User: The target is the YCII-related domain-containing protein from Jiulongibacter sediminis.

Target sequence: MPQYVITAHDFKDKNALKRRTEARPDHLEKAKELKDKGNFVKSAALLDENQNMNGSVMLMDFESEEELQQWLKSEPYILQKVWDKVDIAEAKIATL

Starting nanobody, numbered sequentially along the chain: QVQLVESGGGSVQAGGSLRLSCAASGSTSRIFVMGWFRQAPGKEREGVAALSVVTGTTYYADSVKGRFTVSLDNAKNTVYLQMNSLKPEDTALYYCAADTIPRGSDALGLDYKYWGQGTQVTVSA

Modelled complex:
């Protein structure tokens, strides 16, 4: 199954962190759904110099780029304007 | 495979208006963002306006803010550029572009995946 690294950077306006905080329960619920389907491997929030969350790294398994695209279009952080830009790279996730 | 076809170019006098259209076809469900770009003779191509098809967020170059409006008709997979208060400096070949990732604040950058052939806009003094 193809694996992906998704790197997302949040909007930088003064209300961006508030939107992230408000959207986070929906984001985590979507991630749990993906985990139950075998699509979620790991994620981390990126932090700024003040220890505030300002981005995300998602390690994901999808059967195709089309499945990944369908997830992104339903992702709460995209719909609620938390993530500004998103980079996608196909990857091999190490197992240790 | 996304194909983009622009239309609506033409000649107008300064102060006039034009509306450009860009119809997308093919794998349009993969599109996250659509943008308008322009290239005047002897100049580099530059971003003009863009719109996220998912969030509706719009982006504008400073030179066109308040004069140009980008909009989307989801039912027709068509993005529009309404150009008002046109100036001779707006004379250029206008291109439509589309990308399959969210670009955010880089929405006016030139590295879009899909491009149209362009439509000419000429504004006379």
């Amino acid at each position: 199954m193809p694996q992906y690294v998704i790197t997302a950077h949040d909007f930088k306006d003064k209300n961006a962190l508030k939107r992230r905080t408000e959207a986070r329960p929906d984001h985590l619920e979507k991630a749990k759904e993906l985990k139950d389907k075998g699509n979620f491997v790991k994620s981390a929030a990126l932090l700024d110099e003040n220890q505030n969350m300002n981005g995300s790294v998602m390690l994901m398994d999808f059967e195709s780029e089309e499945e990944l695209q369908q997830w992104l279009k339903s992702e709460p952080y995209i719909l609620q304007k938390v993530w500004d830009k998103v980079d996608i790279a196909e990857a091999k996730i190490a197992t240790l | 495979q996304v194909q983009l076809v622009e239309s609506g170019g033409g000649s107008v006098q300064a102060g006039g208006s034009l509306r450009l259209s860009c119809a997308a076809s093919g794998s349009t469900s993969r599109i996250f963002v659509m943008g308008w770009f322009r290239q005047a003779p002897g100049k580099e191509r530059e971003g003009v306006a863009a719109l996220s098809v998912v969030t509706g967020t719009t982006y504008y170059a400073d030179s066109v803010k308040g004069r140009f409006t980008v909009s989307l008709d989801n039912a027709k997979n068509t993005v529009y550029l309404q150009m008002n208060s046109l100036k001779p400096e707006d004379t250029a070949l206008y291109y439509c572009a589309a990308d399959t990732i969210p670009r955010g604040s880089d929405a006016l950058g030139l590295d879009y995946k899909y491009w149209g052939q362009g439509t000419q806009v000429t504004v006379s003094a």

All structures and binding effects discussed here are inferred by computation, not measured.

Categorise the binder edits Y59→G/I101→V: affinity-enhancing, affinity-reducing, or affinity-neutral.

Reply: Predicted to be affinity-neutral, so the starting design remains the running best. In CDR3, the smaller valine still rests against target I88, as isoleucine does. Position 59 in CDR2 has no lasting contact either way. Binder F32 loses its packing with target K73, at no apparent net cost.

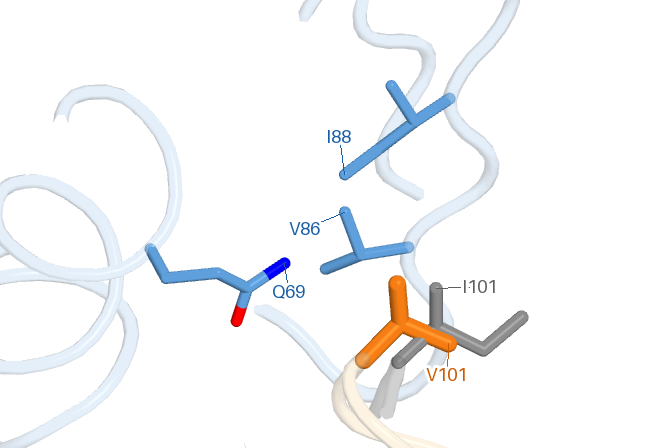
I101→V beside target Q69, V86 and I88, with the old side chain gray, the new one orange and target residues blue. These views use one predicted model apiece and draw its polar contacts as dashes; only those that persist from model to model count as bonds in the text.

User: Suppose G104→K were introduced. What would happen to binding?

Reply: It is predicted to weaken greatly. G104 in CDR3 forms a backbone-to-backbone hydrogen bond with target D84, whereas the lysine variant cannot be placed reliably. Such a close approach may leave little room for a side chain.

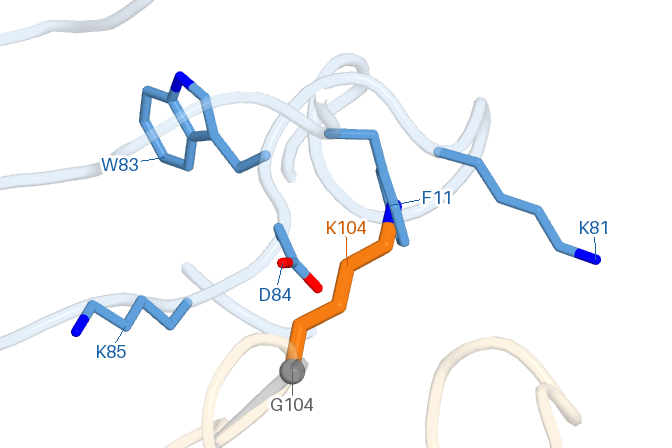
G104→K laid onto the earlier pose, near target W83, D84 and K85.

User: Tell me plainly whether R103→H/G104→S helps or harms binding.

Reply: It harms predicted binding. In the running best, R103 only grazes target D84 and K85, while G104 bonds to the D84 backbone. The variant's placement is too uncertain to read new contacts, and neither edit can be blamed alone.

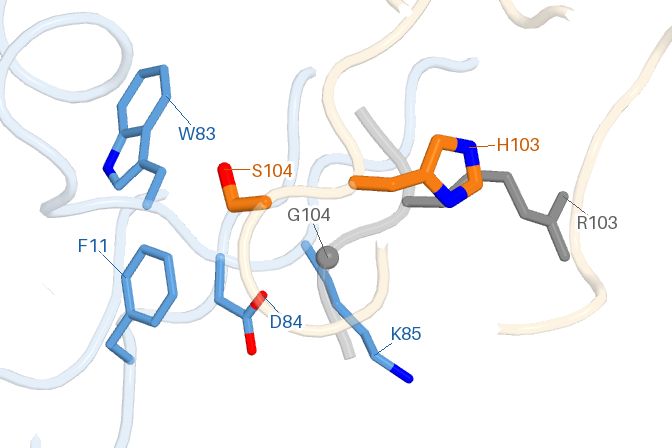
R103→H/G104→S near target F11, W83, D84 and K85.

User: In your opinion, does R30→G push affinity up or down?

Reply: Up, by prediction, and this becomes the running best. R30 in CDR1 forms a salt bridge with target E65, while glycine merely brushes target Q69 and K73. The contacts do not explain the gain, though glycine might let the loop settle more comfortably.

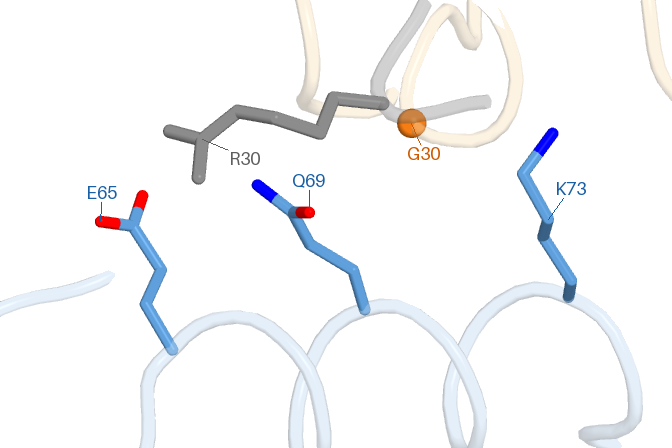
R30→G near target E65, Q69 and K73.

User: Is T55→N affinity-enhancing, affinity-reducing, or affinity-neutral?

Reply: Affinity-enhancing as modelled, and it is carried forward. T55 in CDR2 leans on target I78. Asparagine instead hydrogen-bonds to that residue's backbone and lies against target K81, so its amide seems to suit this spot. Elsewhere, binder Y59 gains a hydrogen bond to target D84 and binder D106 packs against target K85, although binder P102 leaves target I78.

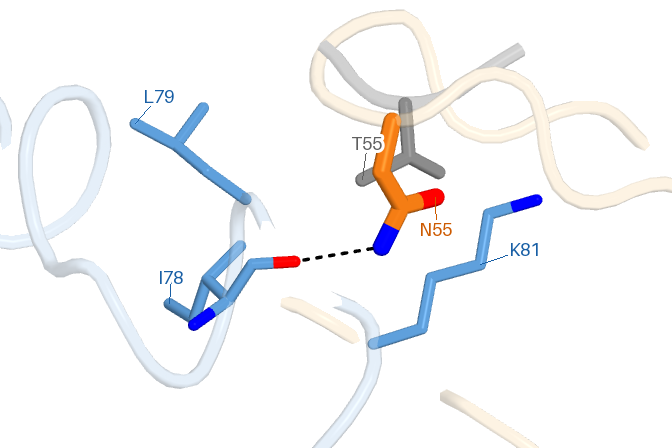
T55→N near target I78, L79 and K81.

User: Suppose the binder took S29→E/N55→M. What would happen?

Reply: Binding is expected to weaken. Position 29 in CDR1 keeps its backbone hydrogen bond to target K73. Methionine spreads over target I78, L79 and K81 but cannot make asparagine's hydrogen bond. Despite new contacts in CDR3, binder I31 and Y59 lose their bonds to target K73 and D84, respectively. Either edit could be responsible.

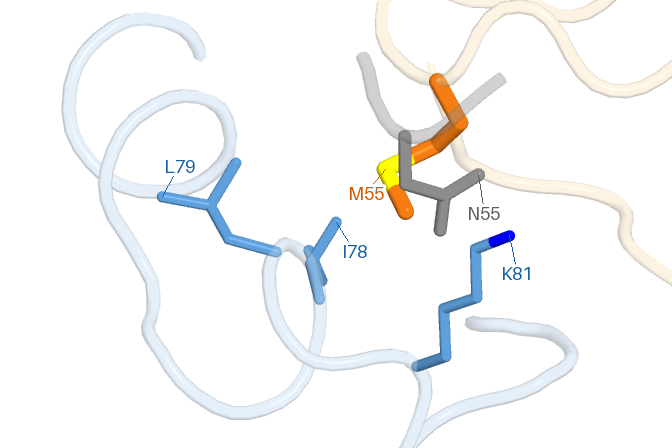
N55→M near target I78, L79 and K81.

User: Plainly, does S29→D/G104→S help or harm?

Reply: It harms predicted binding severely. Binder D29 retains the backbone bond to target K73, and S104 hydrogen-bonds to and presses against target D84. However, binder P102 loses its backbone pairing with target V86, and the Y59 bond and D106 packing also go. Fitting in serine may pull CDR3 out of register, although the edits are not separated here.

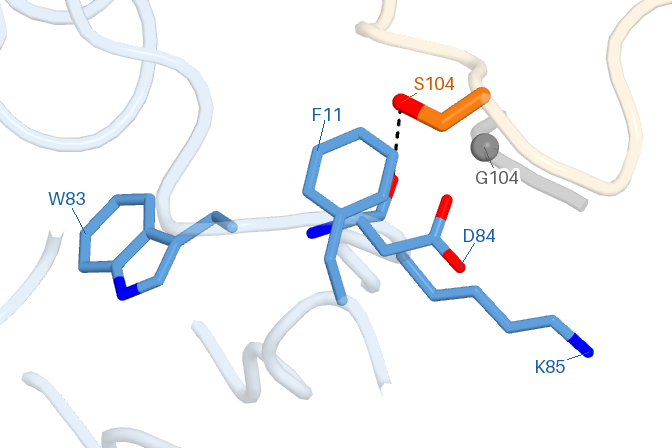
G104→S near target F11, W83, D84 and K85.

User: Which way do you think G30→R/D106→P pushes affinity?

Reply: Far down, in the prediction. The restored arginine hydrogen-bonds to target Q69, but proline in CDR3 gives up D106's salt bridge and packing with target K85. Backbone bonds from binder P102 and S105 to the target strand vanish too. Lost charge and a constrained loop plausibly add to the cost of undoing R30→G.

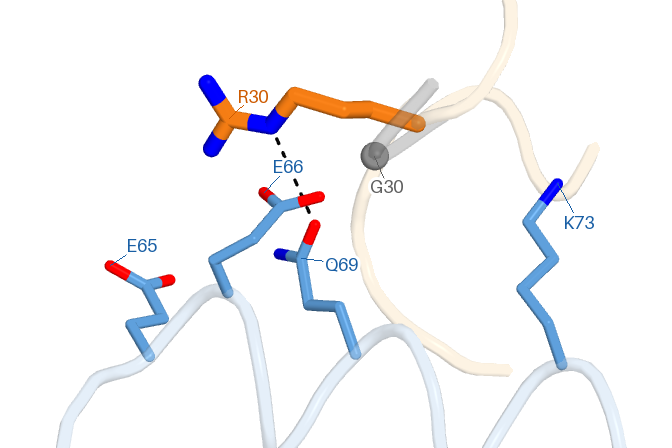
G30→R near target E65, E66, Q69 and K73.

User: Categorise S105→E: enhancing, reducing, or neutral for affinity.

Reply: Predicted to be enhancing, and it joins the running best. Both residues bond to target D84 through their own backbone, so the contacts show no clear cause. An extra negative charge in CDR3 may suit nearby target K12.

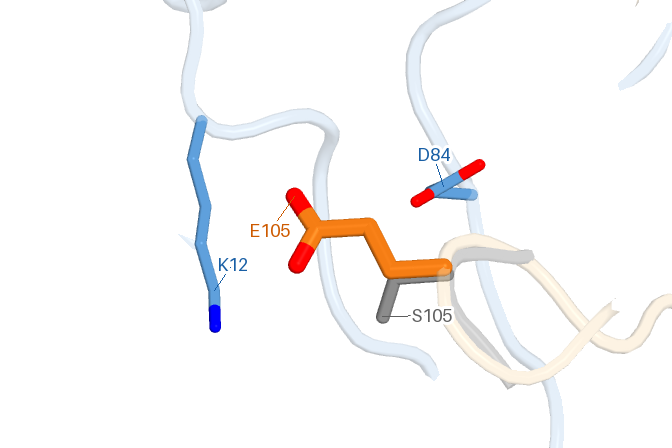
S105→E near target K12 and D84.

User: What would happen to binding if I31→Q were introduced?

Reply: It is expected to weaken. This CDR1 position keeps its backbone bond to target K73, while binder E105 loses its backbone bond to target D84. The effect looks indirect, perhaps because a hydrophobic side chain here supports the binder's loops.

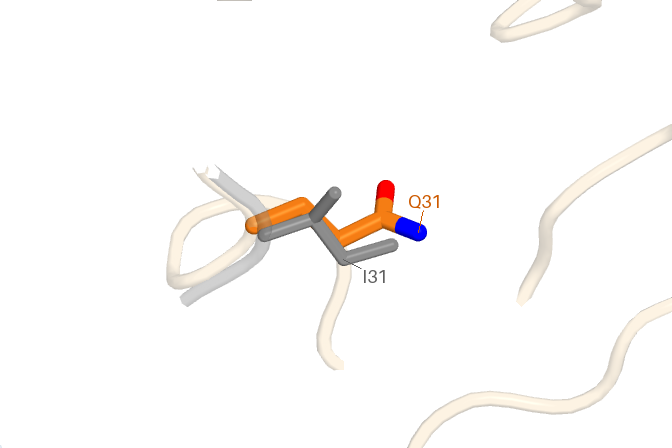
I31→Q, with no target residue close enough to be drawn.

User: Tell me whether G104→F helps or harms.

Reply: It harms modelled binding greatly. Where glycine pairs with the backbone of target D84, phenylalanine leaves the binder without a trustworthy docking position. As with lysine, crowding or the loss of glycine's backbone freedom is a likely cause.

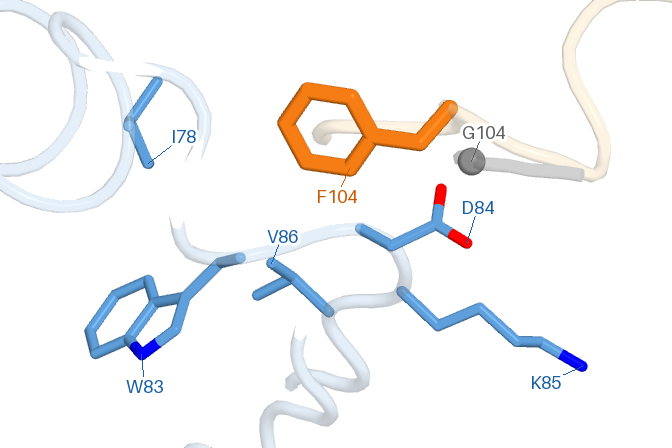
G104→F near target I78, W83, D84, K85 and V86.

User: What is your view of S29→L: affinity up or down?

Reply: Down, as computed. The backbone bond to target K73 survives, so the contacts leave the drop unexplained. Small, polar serine may simply fit this part of CDR1 better.

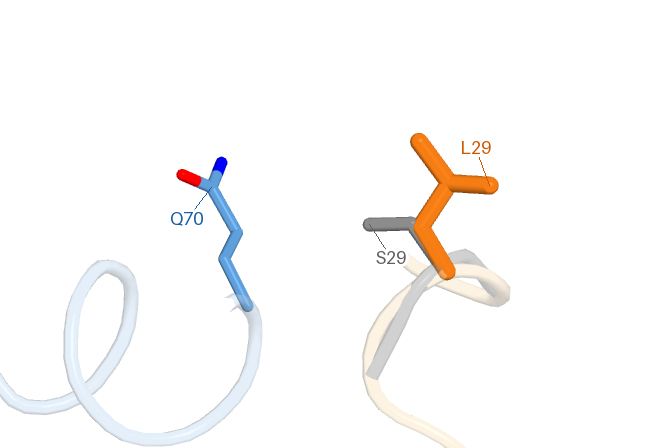
S29→L near target Q70.

User: How would you categorise the effect of P102→Y on affinity?

Reply: As affinity-reducing, by prediction. Both residues sit against target I78 and V86, and tyrosine adds hydrogen bonds to target Q69 and the backbones of W83 and D84. Yet proline's backbone pairing with V86 disappears, as does that of binder G104 with target D84. The new bonds appear to be a poor substitute for pairing along the strand.

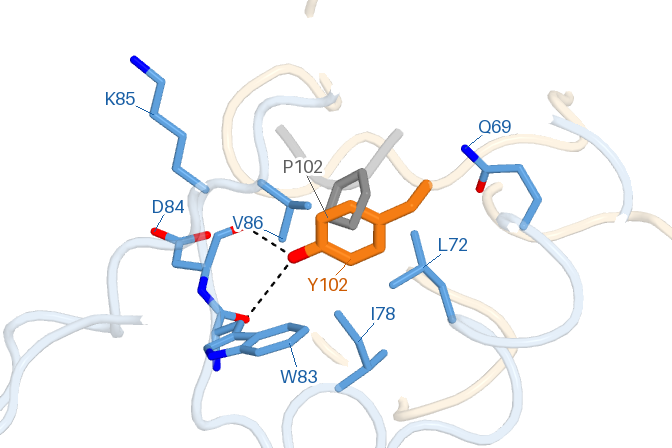
P102→Y near target Q69, I78, W83, D84 and V86.

User: Suppose S52→N/Y59→R were introduced. How would binding respond?

Reply: It is predicted to improve greatly, and both CDR2 edits are carried forward. Arginine replaces tyrosine's hydrogen bond to target D84 with a salt bridge, while position 52 has no steady contact before or after. Binder T100 gains a backbone bond to target Q69, and binder D106 loses its packing with target K85. The new charge pair is the likeliest explanation, but neither edit is tested alone.

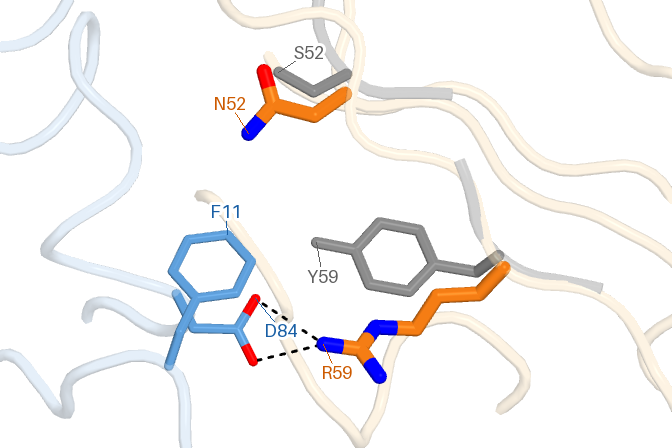
S52→N/Y59→R with target F11 and D84.

User: Does R103→K help or harm binding?

Reply: Neither, really, in the prediction, so R103 stays. Both positively charged residues only skim target D84 and K85. Binder D106 regains its packing with K85 without a clear benefit.

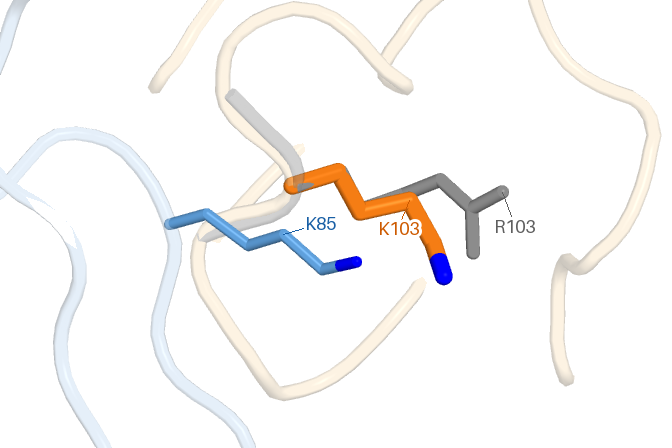
R103→K near target K85.

User: Would you say I31→L moves affinity up or down?

Reply: Neither direction, as modelled, and I31 is retained. Leucine preserves the backbone bond to target K73. Glutamine does too but fares worse, which suggests that hydrophobic character matters here more than exact shape.

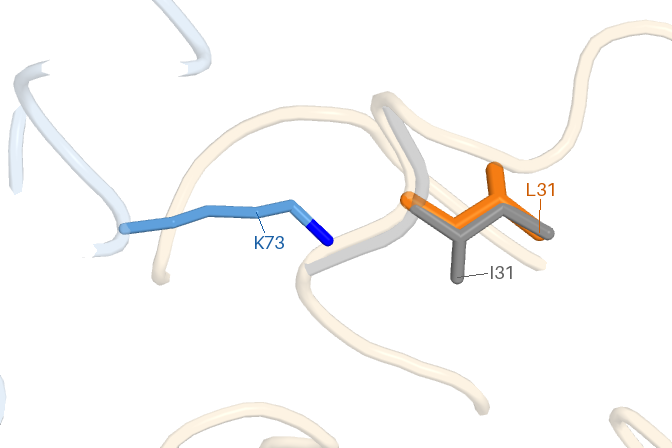
I31→L near target K73.

User: Categorise R103→P/G104→N: enhancing, reducing, or neutral.

Reply: Strongly reducing for predicted affinity. The binder shifts, leaving P103 only brushing target V86 and N104 only brushing target D87. Backbone pairing with target D84 and V86 is lost, as is binder F32's packing with target K73. Proline's rigidity and the removal of glycine could each distort CDR3.

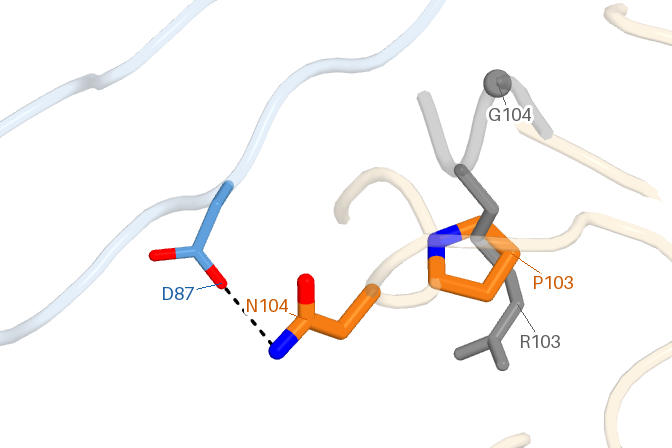
R103→P/G104→N near target D87, with the old binder laid onto the new pose.

User: If V54→D were introduced, what would binding do?

Reply: It is expected to weaken. V54 in CDR2 nestles against target K73 and I78. Aspartate adds a salt bridge with K73 but loses I78, as does binder F32, and backbone bonds from binder S29 and T100 also go. A charge seems poorly suited to this partly hydrophobic patch, even with a partner available.

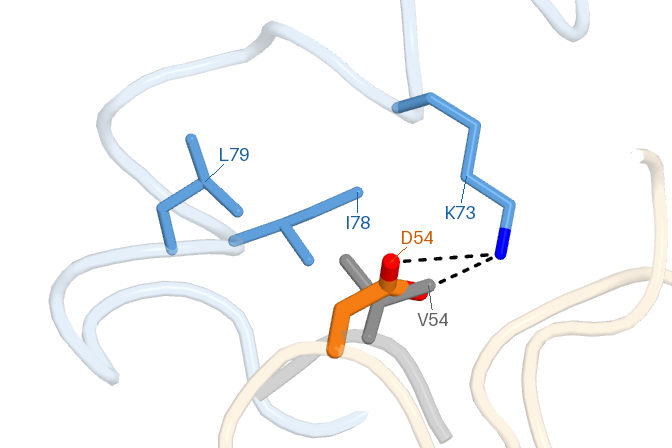
V54→D near target K73, I78 and L79.

User: Tell me plainly whether G30→R/N55→T helps or harms.

Reply: It harms predicted binding greatly. Arginine recovers its salt bridge with target E65. Threonine rests on target I78 but lacks asparagine's bond to that backbone and its contact with target K81, and binder V54 loses its hold on I78. Both edits reverse earlier gains, so both probably contribute.

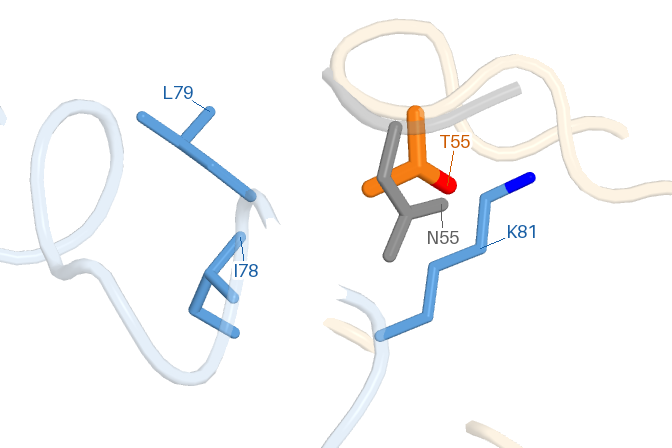
N55→T near target I78, L79 and K81.

User: Which design comes out best overall?

Reply: The one carrying R30→G/S52→N/T55→N/Y59→R/S105→E. It is predicted to bind far better than the start, with a confidently modelled interface.

Final sequence: QVQLVESGGGSVQAGGSLRLSCAASGSTSGIFVMGWFRQAPGKEREGVAALNVVNGTTRYADSVKGRFTVSLDNAKNTVYLQMNSLKPEDTALYYCAADTIPRGEDALGLDYKYWGQGTQVTVSA

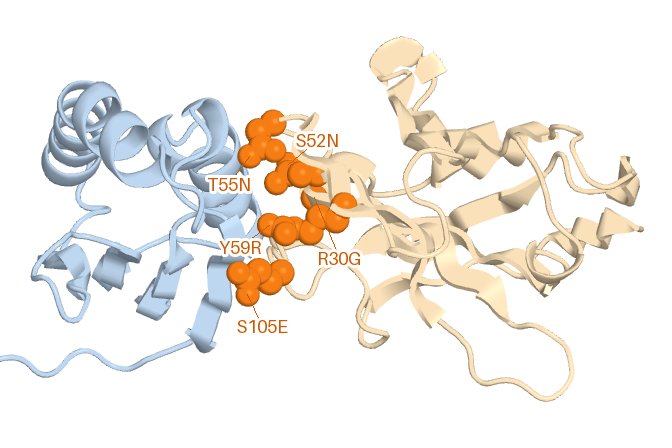
The whole final complex, with the target pale blue, the binder pale orange and side chains that differ from the start as orange spheres.

User: What does this target want from a binder?

Reply: The predictions favor a CDR3 that pairs backbone to backbone with the target strand, through binder P102 to target V86 and binder G104 to target D84. Complementary charges surround this pairing: in the final design, binder R59, E105 and D106 form salt bridges with target D84, K12 and K85, respectively.

They also favor hydrophobic binder residues F32 and V54 against the target's helical surface around K73 and I78, with the amide of binder N55 reaching the I78 backbone. Binder I101 and T57 cover target I88 and F11. In CDR1, whose backbone bonds to target K73, the preferences are serine at 29, glycine over arginine at 30, and isoleucine or leucine at 31.

Above all, the predictions argue against replacing binder G104, since every variant that does so fares worse. They also disfavor tyrosine at 102 and aspartate at 54, where new polar contacts come at the expense of backbone pairing or hydrophobic packing.